# A nanobody against a Geomonas sulfurtransferase

The surface our nanobody covers on this Geomonas sulfurtransferase is largely helical: a patch of aromatic and aliphatic side chains, with positive charges nearby. Nothing here was made or tested, so structures and binding effects alike are predictions.

Target: MEPKELLERMKRNKGPVIVDVRTGLEFRRGHICGAHHAPTWKIFLGLAKLPADRGTELVVTCEHGPRAQITQKILHSRGYHNVTLLSGHMAGWRRSGMPVVK

Starting nanobody, numbered sequentially along the chain: EVQLLESGGGLVQAGDSLRLSCAASGRTSSIAAMGWFRQAPGKEREFVAAIALDDGSTYYADSVKGRFTISRDNAKNTVYLQMNSLKPEDTAIYYCAAYTQRLDRRTNTSIVSLYWGQGTQVTVSS

Folding the sequences together gives this model.
């Protein structure tokens, strides 16, 4: 999903659930408004609070891509079939001048 | 490539305290989180507590909140589980776990693994 598309959908209150799989330190330094923080280790261990509806649209982001890619594979194996990645992840989001909070 | 050595288990009475330790060795720089799970006879292994090694954030199962505390020793790659106000329901084998994550720069992929200790028995009699 492209950053501009995500931002437009969020403004219309039609956005996916945004899953940020970065560390706590990375998340607190700045994240997409409304993003759900679920570090990769919580997802791997089944400890992340994810929607009960496995059809829910999820957009997964990390800093550069690799953590989000393994997360997508894990979520697919657990029946989350509507999972896409944020193009360019958080590094790309910031380079595009897109808004962050905290 | 990570080894975990647990200690501190034993037999105690209800209301007592115990402190479990888990020493990590090997490729410890790749550890992103450590924690404790437990398994009672005839039950599935369940989550107890975890600590994120980047910022020290802690997480607990509802059944142990307020009674158990996870902490770490920055100098020794050791995590602890302080277990207070123990109940017979806390009787289980307690396993230390370490989640490792590293970037394989040749393939630009994350490699993740989960390592377990041998377990230490905690028995709480009424």
């Amino acid at each position: 999903m492209e950053p501009k598309e995500l931002l437009e959908r969020m403004k219309r209150n039609k956005g996916p659930v945004i899953v940020d799989v970065r560390t706590g330190l990375e998340f607190r330094r700045g994240h997409i408004c409304g993003a759900h923080h679920a570090p990769t280790w919580k997802i791997f261990l089944g400890l992340a609070k994810l929607p009960a509806d496995r059809g829910t649209e999820l957009v997964v982001t990390c800093e550069h891509g690799p953590r989000a890619q393994i997360t997508q594979k894990i979520l697919h194996s657990r029946g989350y079939h509507n999972v896409t990645l944020l193009s360019g992840h958080m590094a790309g989001w910031r380079r595009s001048g897109m808004p962050v909070v905290k | 490539e990570v080894q975990l050595l647990e200690s501190g288990g034993g037999l105690v009475q209800a209301g007592d305290s115990l402190r479990l330790s888990c020493a990590a060795s090997g490729r410890t720089s790749s550890i992103a989180a450590m924690g404790w799970f437990r398994q009672a006879p005839g039950k599935e292994r369940e989550f107890v507590a975890a600590i994120a090694l980047d910022d020290g954030s802690t997480y607990y199962a509802d059944s142990v909140k307020g009674r158990f505390t996870i902490s770490r020793d920055n100098a020794k790659n050791t995590v602890y589980l302080q277990m207070n106000s123990l109940k017979p329901e806390d009787t289980a084998i307690y396993y230390c776990a370490a989640y490792t994550q590293r970037l394989d720069r040749r393939t630009n992929t994350s490699i993740v693994s989960l390592y377990w200790g041998q377990g230490t028995q905690v028995t709480v009699s009424s």

Initially, CDR2 meets the target's Thr23 to Arg28 stretch and, with CDR1, its Trp41. CDR3 covers target Thr40, Trp41, Phe44, Leu45, Pro66 and Arg67. All mutations are in the binder, and each mutant is built on and compared with the reference, the best design so far.

## 1. Positions 112 and 114

The mutant p.Val112Ile + p.Leu114Glu is predicted to be severely damaging. Ile112 adds a contact with target Ile70, but Glu114 loses target Leu45. Placing a charge against this hydrophobic patch is a plausible cost.

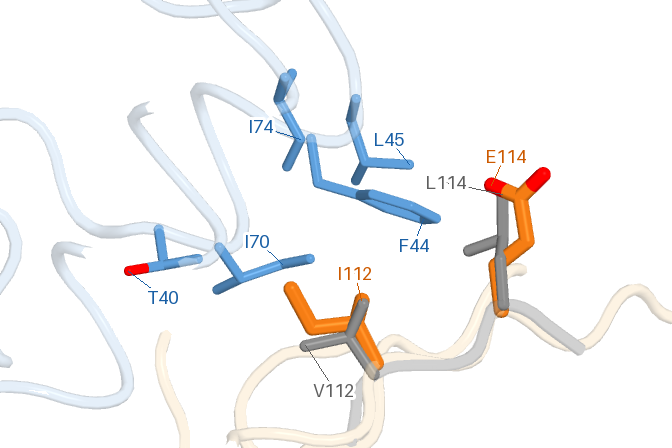
Here is p.Val112Ile + p.Leu114Glu near target Phe44, Leu45 and Ile70, with old side chains gray, new ones orange and target residues blue. Throughout, dashed lines are the polar contacts of just the one model drawn; only those that persist from model to model count as bonds in the text.

## 2. Positions 54 and 57

With p.Asp54Leu + p.Ser57Gln, predicted binding is much weaker. Asp54 hydrogen-bonds to target Thr23 and the backbone of Gly24 and Leu25, which a leucine side chain cannot do. Neither new residue holds a steady contact, and the binder docks differently.

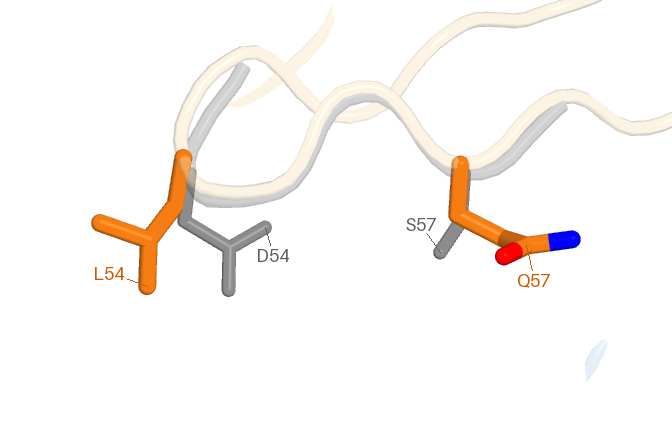
For p.Asp54Leu + p.Ser57Gln, the old binder is overlaid on the new pose, with no target residue close enough to draw.

## 3. Position 99

The mutation p.Tyr99Met is computed to be unfavorable. Methionine still lies against target Trp41 and Phe44 but loses Thr40, hydrogen bond included. A flexible chain probably fills this site less well than a flat ring.

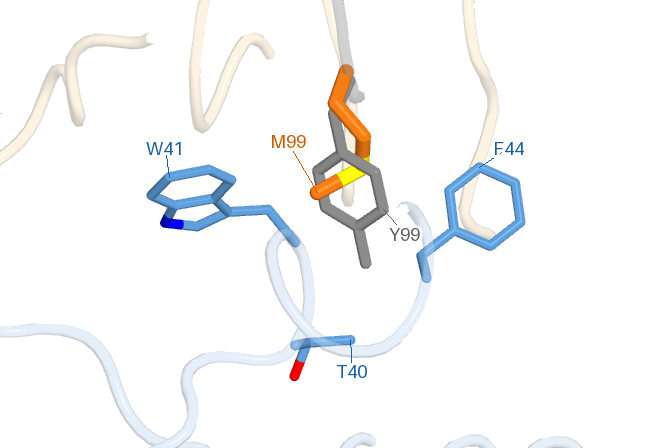
We see p.Tyr99Met beside target Thr40, Trp41 and Phe44.

## 4. Position 54

Predicted binding is far weaker with p.Asp54Thr. Threonine makes no lasting contact, the pose shifts, and neighboring binder Asp55 leaves its packing against target Leu25 and Arg28. Polarity alone seems a poor substitute for the carboxylate.

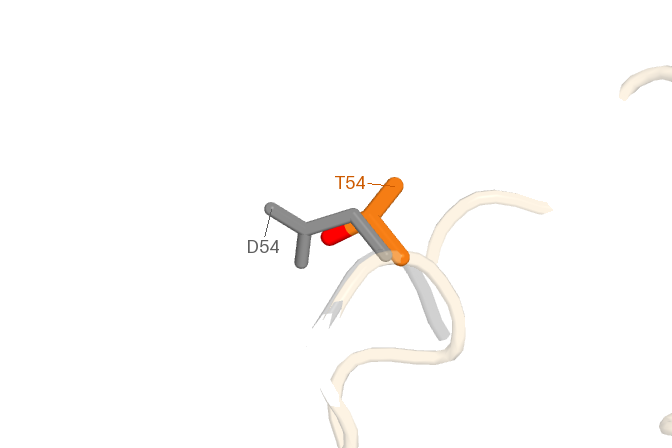
This overlay places the old binder on the p.Asp54Thr pose, with no target residue near enough to show.

## 5. Position 99

Next, p.Tyr99Arg is predicted to be damaging. In a different pose, arginine abandons target Thr40, Trp41 and Phe44 to touch Leu45 and hydrogen-bond to its backbone. The aromatic site apparently suits this long, charged chain poorly.

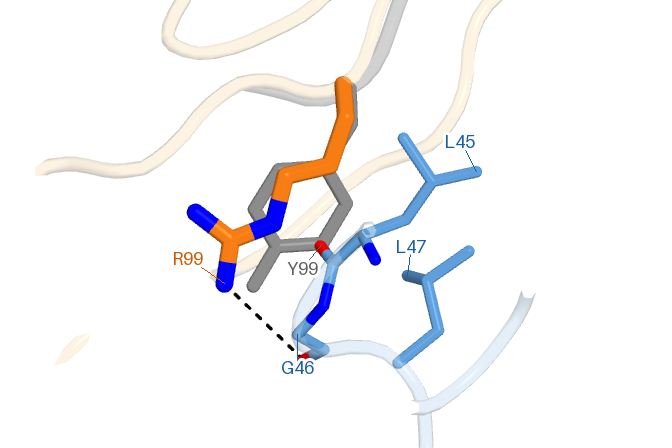
The old binder is overlaid on the p.Tyr99Arg pose, near target Leu45, Gly46 and Leu47.

## 6. Positions 55 and 99

The pair p.Asp55Phe + p.Tyr99Trp is computed to be highly unfavorable. Phenylalanine cannot keep Asp55's salt bridge to target Arg28, and tryptophan adds bulk. With no reliable pose, however, contacts cannot explain the result.

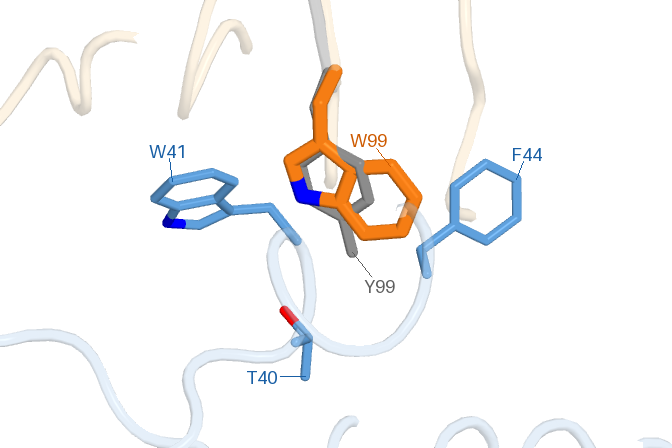
Shown is p.Tyr99Trp with target Thr40, Trp41 and Phe44.

## 7. Position 99

For p.Tyr99Gly, predicted binding is much weaker. Glycine only grazes target Phe44 and Leu45, the pose shifts, and binder Asp54 loses its hydrogen bonds to the target backbone. The ring seems to help seat the whole nanobody.

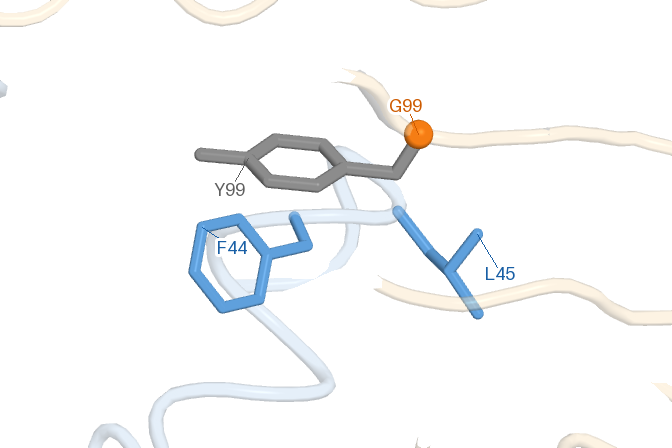
The p.Tyr99Gly pose, with the old binder superimposed, appears beside target Phe44 and Leu45.

## 8. Position 57

The mutation p.Ser57Asp is predicted to be advantageous and gives us a new reference. Serine skims target Arg28, whereas aspartate skims Lys42. Binder Ser110 gains target Ile70, while binder Tyr99 and Gln101 lose their hydrogen bonds to target Thr40. These contacts explain little, though a negative charge near two basic residues may help.

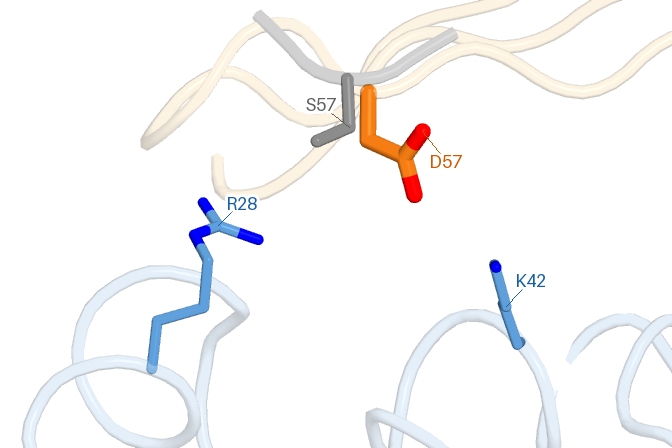
Here p.Ser57Asp appears with target Arg28 and Lys42.

## 9. Positions 59 and 99

Predicted binding is stronger with p.Tyr59Glu + p.Tyr99Phe, and both are carried forward. In the outgoing reference, Tyr59 touches only target Leu47. Glutamate adds Trp41 and a salt bridge to Lys42. Phe99 preserves the ring's contacts, and binder Gln101 regains its bond to target Thr40, although binder Asp54 loses target Thr23. The salt bridge is an attractive explanation, but neither mutation is examined alone.

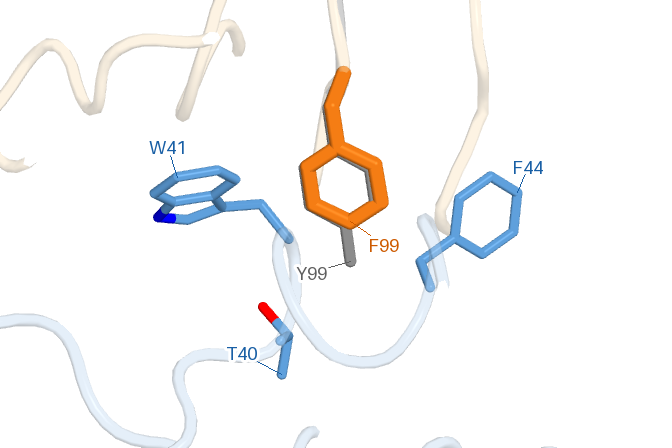
The view shows p.Tyr99Phe against target Thr40, Trp41 and Phe44.

## 10. Positions 33 and 99

The combination p.Ala33Val + p.Phe99Leu is computed to be unfavorable. Valine keeps alanine's contact with target Trp41, while Leu99 trades target Thr40 for Leu45. Binder Asp54 also loses its backbone bonds. Either crowding or the missing ring could be responsible.

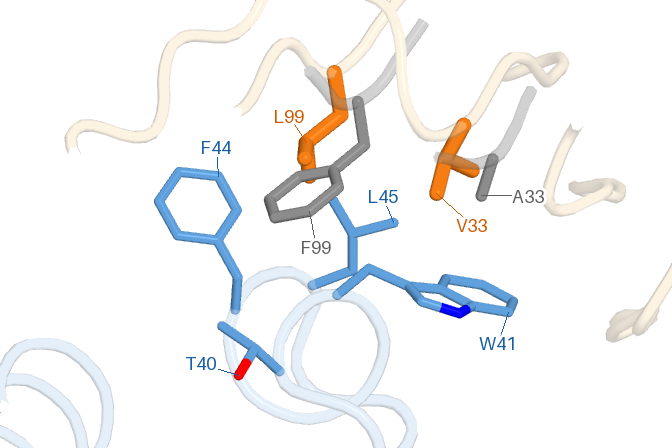
We see p.Ala33Val + p.Phe99Leu among target Thr40, Trp41, Phe44 and Leu45.

## 11. Position 114

With p.Leu114Pro, predicted binding is weaker. Leucine spans target Phe44 and Leu45, while proline reaches only Phe44. Lost hydrophobic coverage probably matters, and proline may also constrain the binder's backbone.

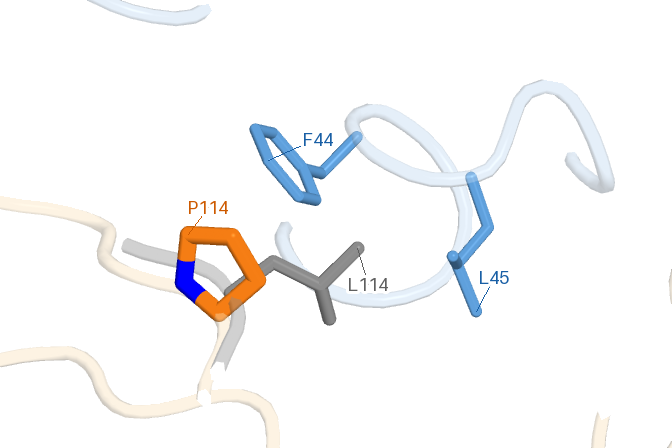
This is p.Leu114Pro beside target Phe44 and Leu45.

## 12. Positions 110 and 112

The mutant p.Ser110Asn + p.Val112Gln is computed to be favorable and becomes the reference. Asn110 extends serine's contact with target Pro66 to Arg67 and Ile70. Gln112 keeps target Phe44 and also reaches Ile70. The longer side chains appear to cover more surface, outweighing some packing lost by binder Gln101.

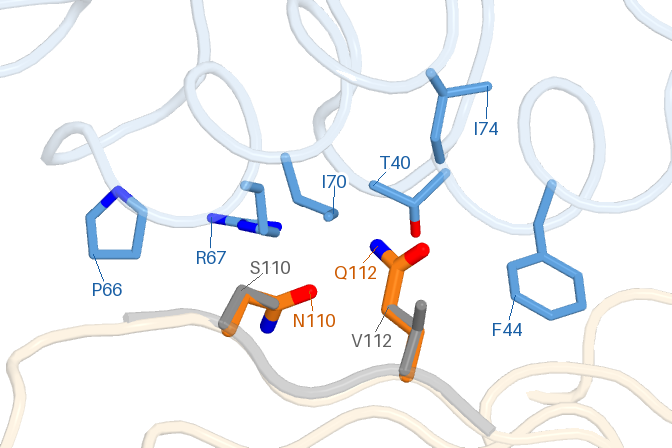
Here p.Ser110Asn + p.Val112Gln faces target Phe44, Pro66, Arg67 and Ile70.

## 13. Position 110

The mutation p.Asn110Tyr is predicted to be damaging. Tyrosine retains target Pro66 and Arg67 but loses Ile70. Despite its size, the ring seems to fit this corner less well than the compact amide.

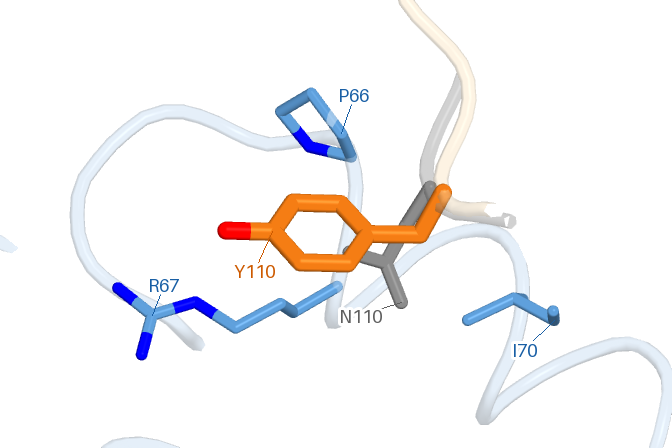
Shown is p.Asn110Tyr with target Pro66, Arg67 and Ile70.

## 14. Positions 50 and 99

Predicted binding is far weaker for p.Ala50Gly + p.Phe99Leu. Without alanine's methyl group, position 50 hardly reaches target Trp41, and Leu99 again misses target Thr40. Thinning two of the tryptophan's neighbors may loosen the center of the interface.

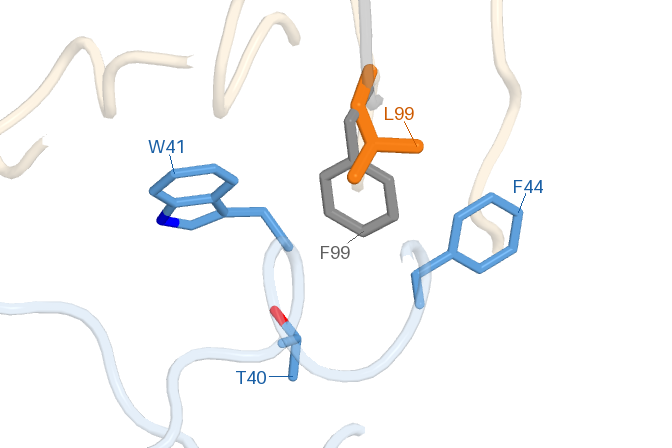
The close-up shows p.Phe99Leu near target Thr40, Trp41 and Phe44.

## 15. Positions 99 and 114

Together, p.Phe99Ile + p.Leu114Phe are predicted to be strongly damaging. Ile99 gives up target Thr40 and Phe44 and picks up Leu45, while Phe114 touches the same residues as leucine. A ring at 114 apparently cannot replace one at 99.

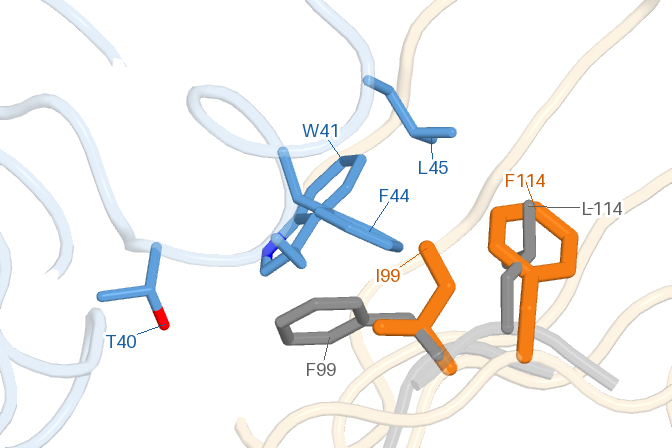
We see p.Phe99Ile + p.Leu114Phe with target Thr40, Trp41, Phe44 and Leu45.

## 16. Positions 55 and 57

The pair p.Asp55Tyr + p.Asp57Arg is computed to be very unfavorable. In the current reference, Asp55 forms a salt bridge with target Arg28, and Asp57 now has one with Lys42. Both disappear. Tyr55 manages a hydrogen bond to Arg28, but Arg57 only brushes target His37 and Trp41, and its charge probably opposes the basic surface.

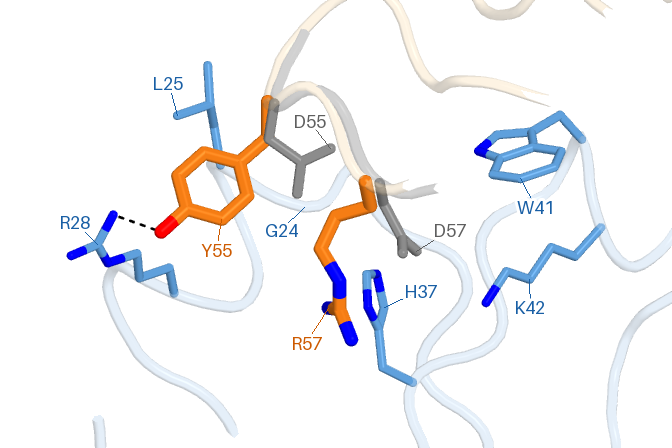
Here p.Asp55Tyr + p.Asp57Arg appears near target Leu25, Arg28, His37, Trp41 and Lys42.

## 17. Positions 54 and 99

With p.Asp54Met + p.Phe99Ile, predicted binding is much weaker. Methionine touches target Leu25 but forfeits the backbone hydrogen bonds, and Ile99 loses target Thr40 and Trp41. Binder Asp55's salt bridge goes too, suggesting that both anchoring regions suffer.

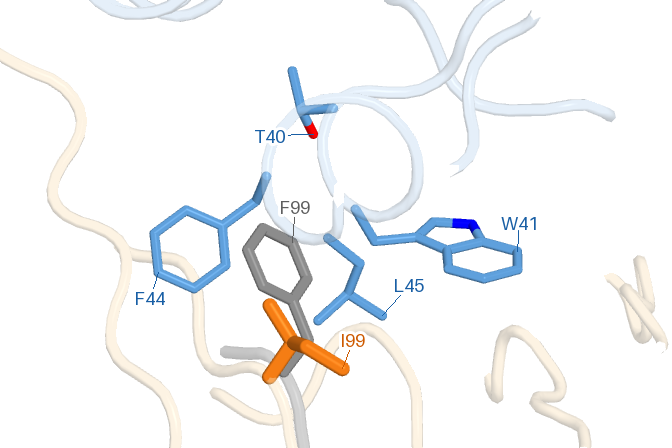
This view shows p.Phe99Ile beside target Thr40, Trp41, Phe44 and Leu45.

## 18. Positions 33 and 112

The mutant p.Ala33Leu + p.Gln112Val is predicted to be severely damaging. Val112 no longer reaches target Ile70. Leu33 still meets target Trp41, but binder Ala50 loses that contact and binder Asp54 leaves target Leu25, hinting that the extra bulk pushes CDR2 away.

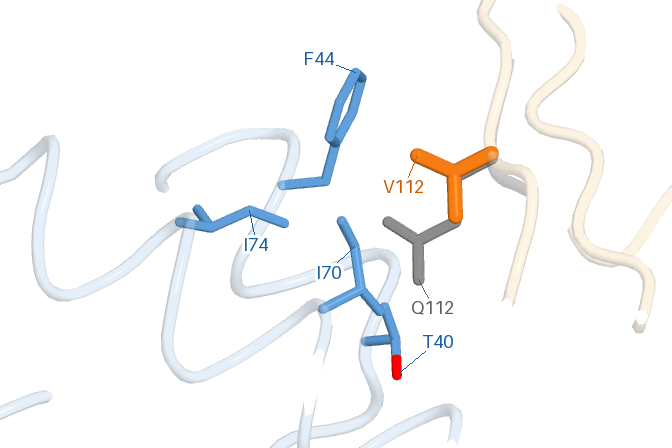
Shown is p.Gln112Val with target Thr40, Phe44, Ile70 and Ile74.

## 19. Positions 103 and 110

For p.Leu103Val + p.Asn110Tyr, predicted binding is weaker. The shorter valine loses hold of target Pro66, and Tyr110 again misses target Ile70. Since the tyrosine is unfavorable alone, valine's share is uncertain.

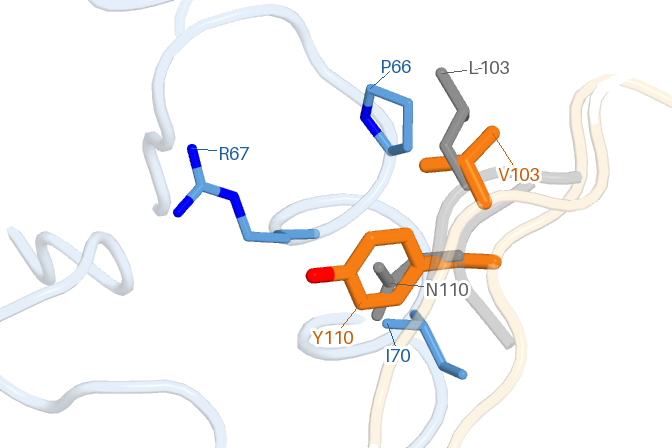
Here p.Leu103Val + p.Asn110Tyr sits near target Pro66, Arg67 and Ile70.

## The resulting design

The best design is mutant 12, carrying p.Ser57Asp + p.Tyr59Glu + p.Tyr99Phe + p.Ser110Asn + p.Val112Gln. Its predicted binding is much stronger than the starting nanobody's, and its interface is modelled with confidence.

Final sequence: EVQLLESGGGLVQAGDSLRLSCAASGRTSSIAAMGWFRQAPGKEREFVAAIALDDGDTEYADSVKGRFTISRDNAKNTVYLQMNSLKPEDTAIYYCAAFTQRLDRRTNTNIQSLYWGQGTQVTVSS

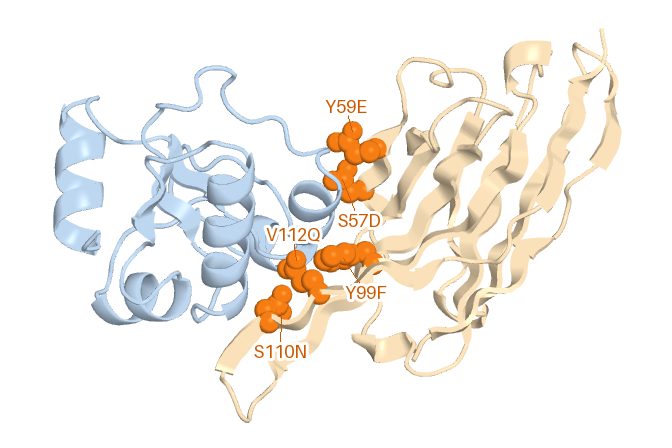
The whole final complex shows the target in pale blue, the binder in pale orange and side chains that differ from the start as orange spheres.

## What this target wants

At the center, the predictions favor a six-membered aromatic ring at binder position 99, against target Thr40, Trp41 and Phe44, with no apparent need for a hydroxyl. They also favor keeping alanines at binder 33 and 50 beside Trp41, though these are only varied in pairs with other positions.

In CDR2, they favor acids: Asp54 for the target's Gly24 and Leu25 backbone, Asp55 for its Arg28, and Asp57 and Glu59 for its Lys42. In CDR3, they favor Leu114 across target Phe44 and Leu45, and the amides Asn110 and Gln112 reaching target Ile70. Binder Gln101 and Leu103 retain contacts with target Thr40 and Pro66, respectively.

The predictions argue against removing the ring at binder 99, replacing the CDR2 acids, shortening or charging position 114, and placing tyrosine at 110.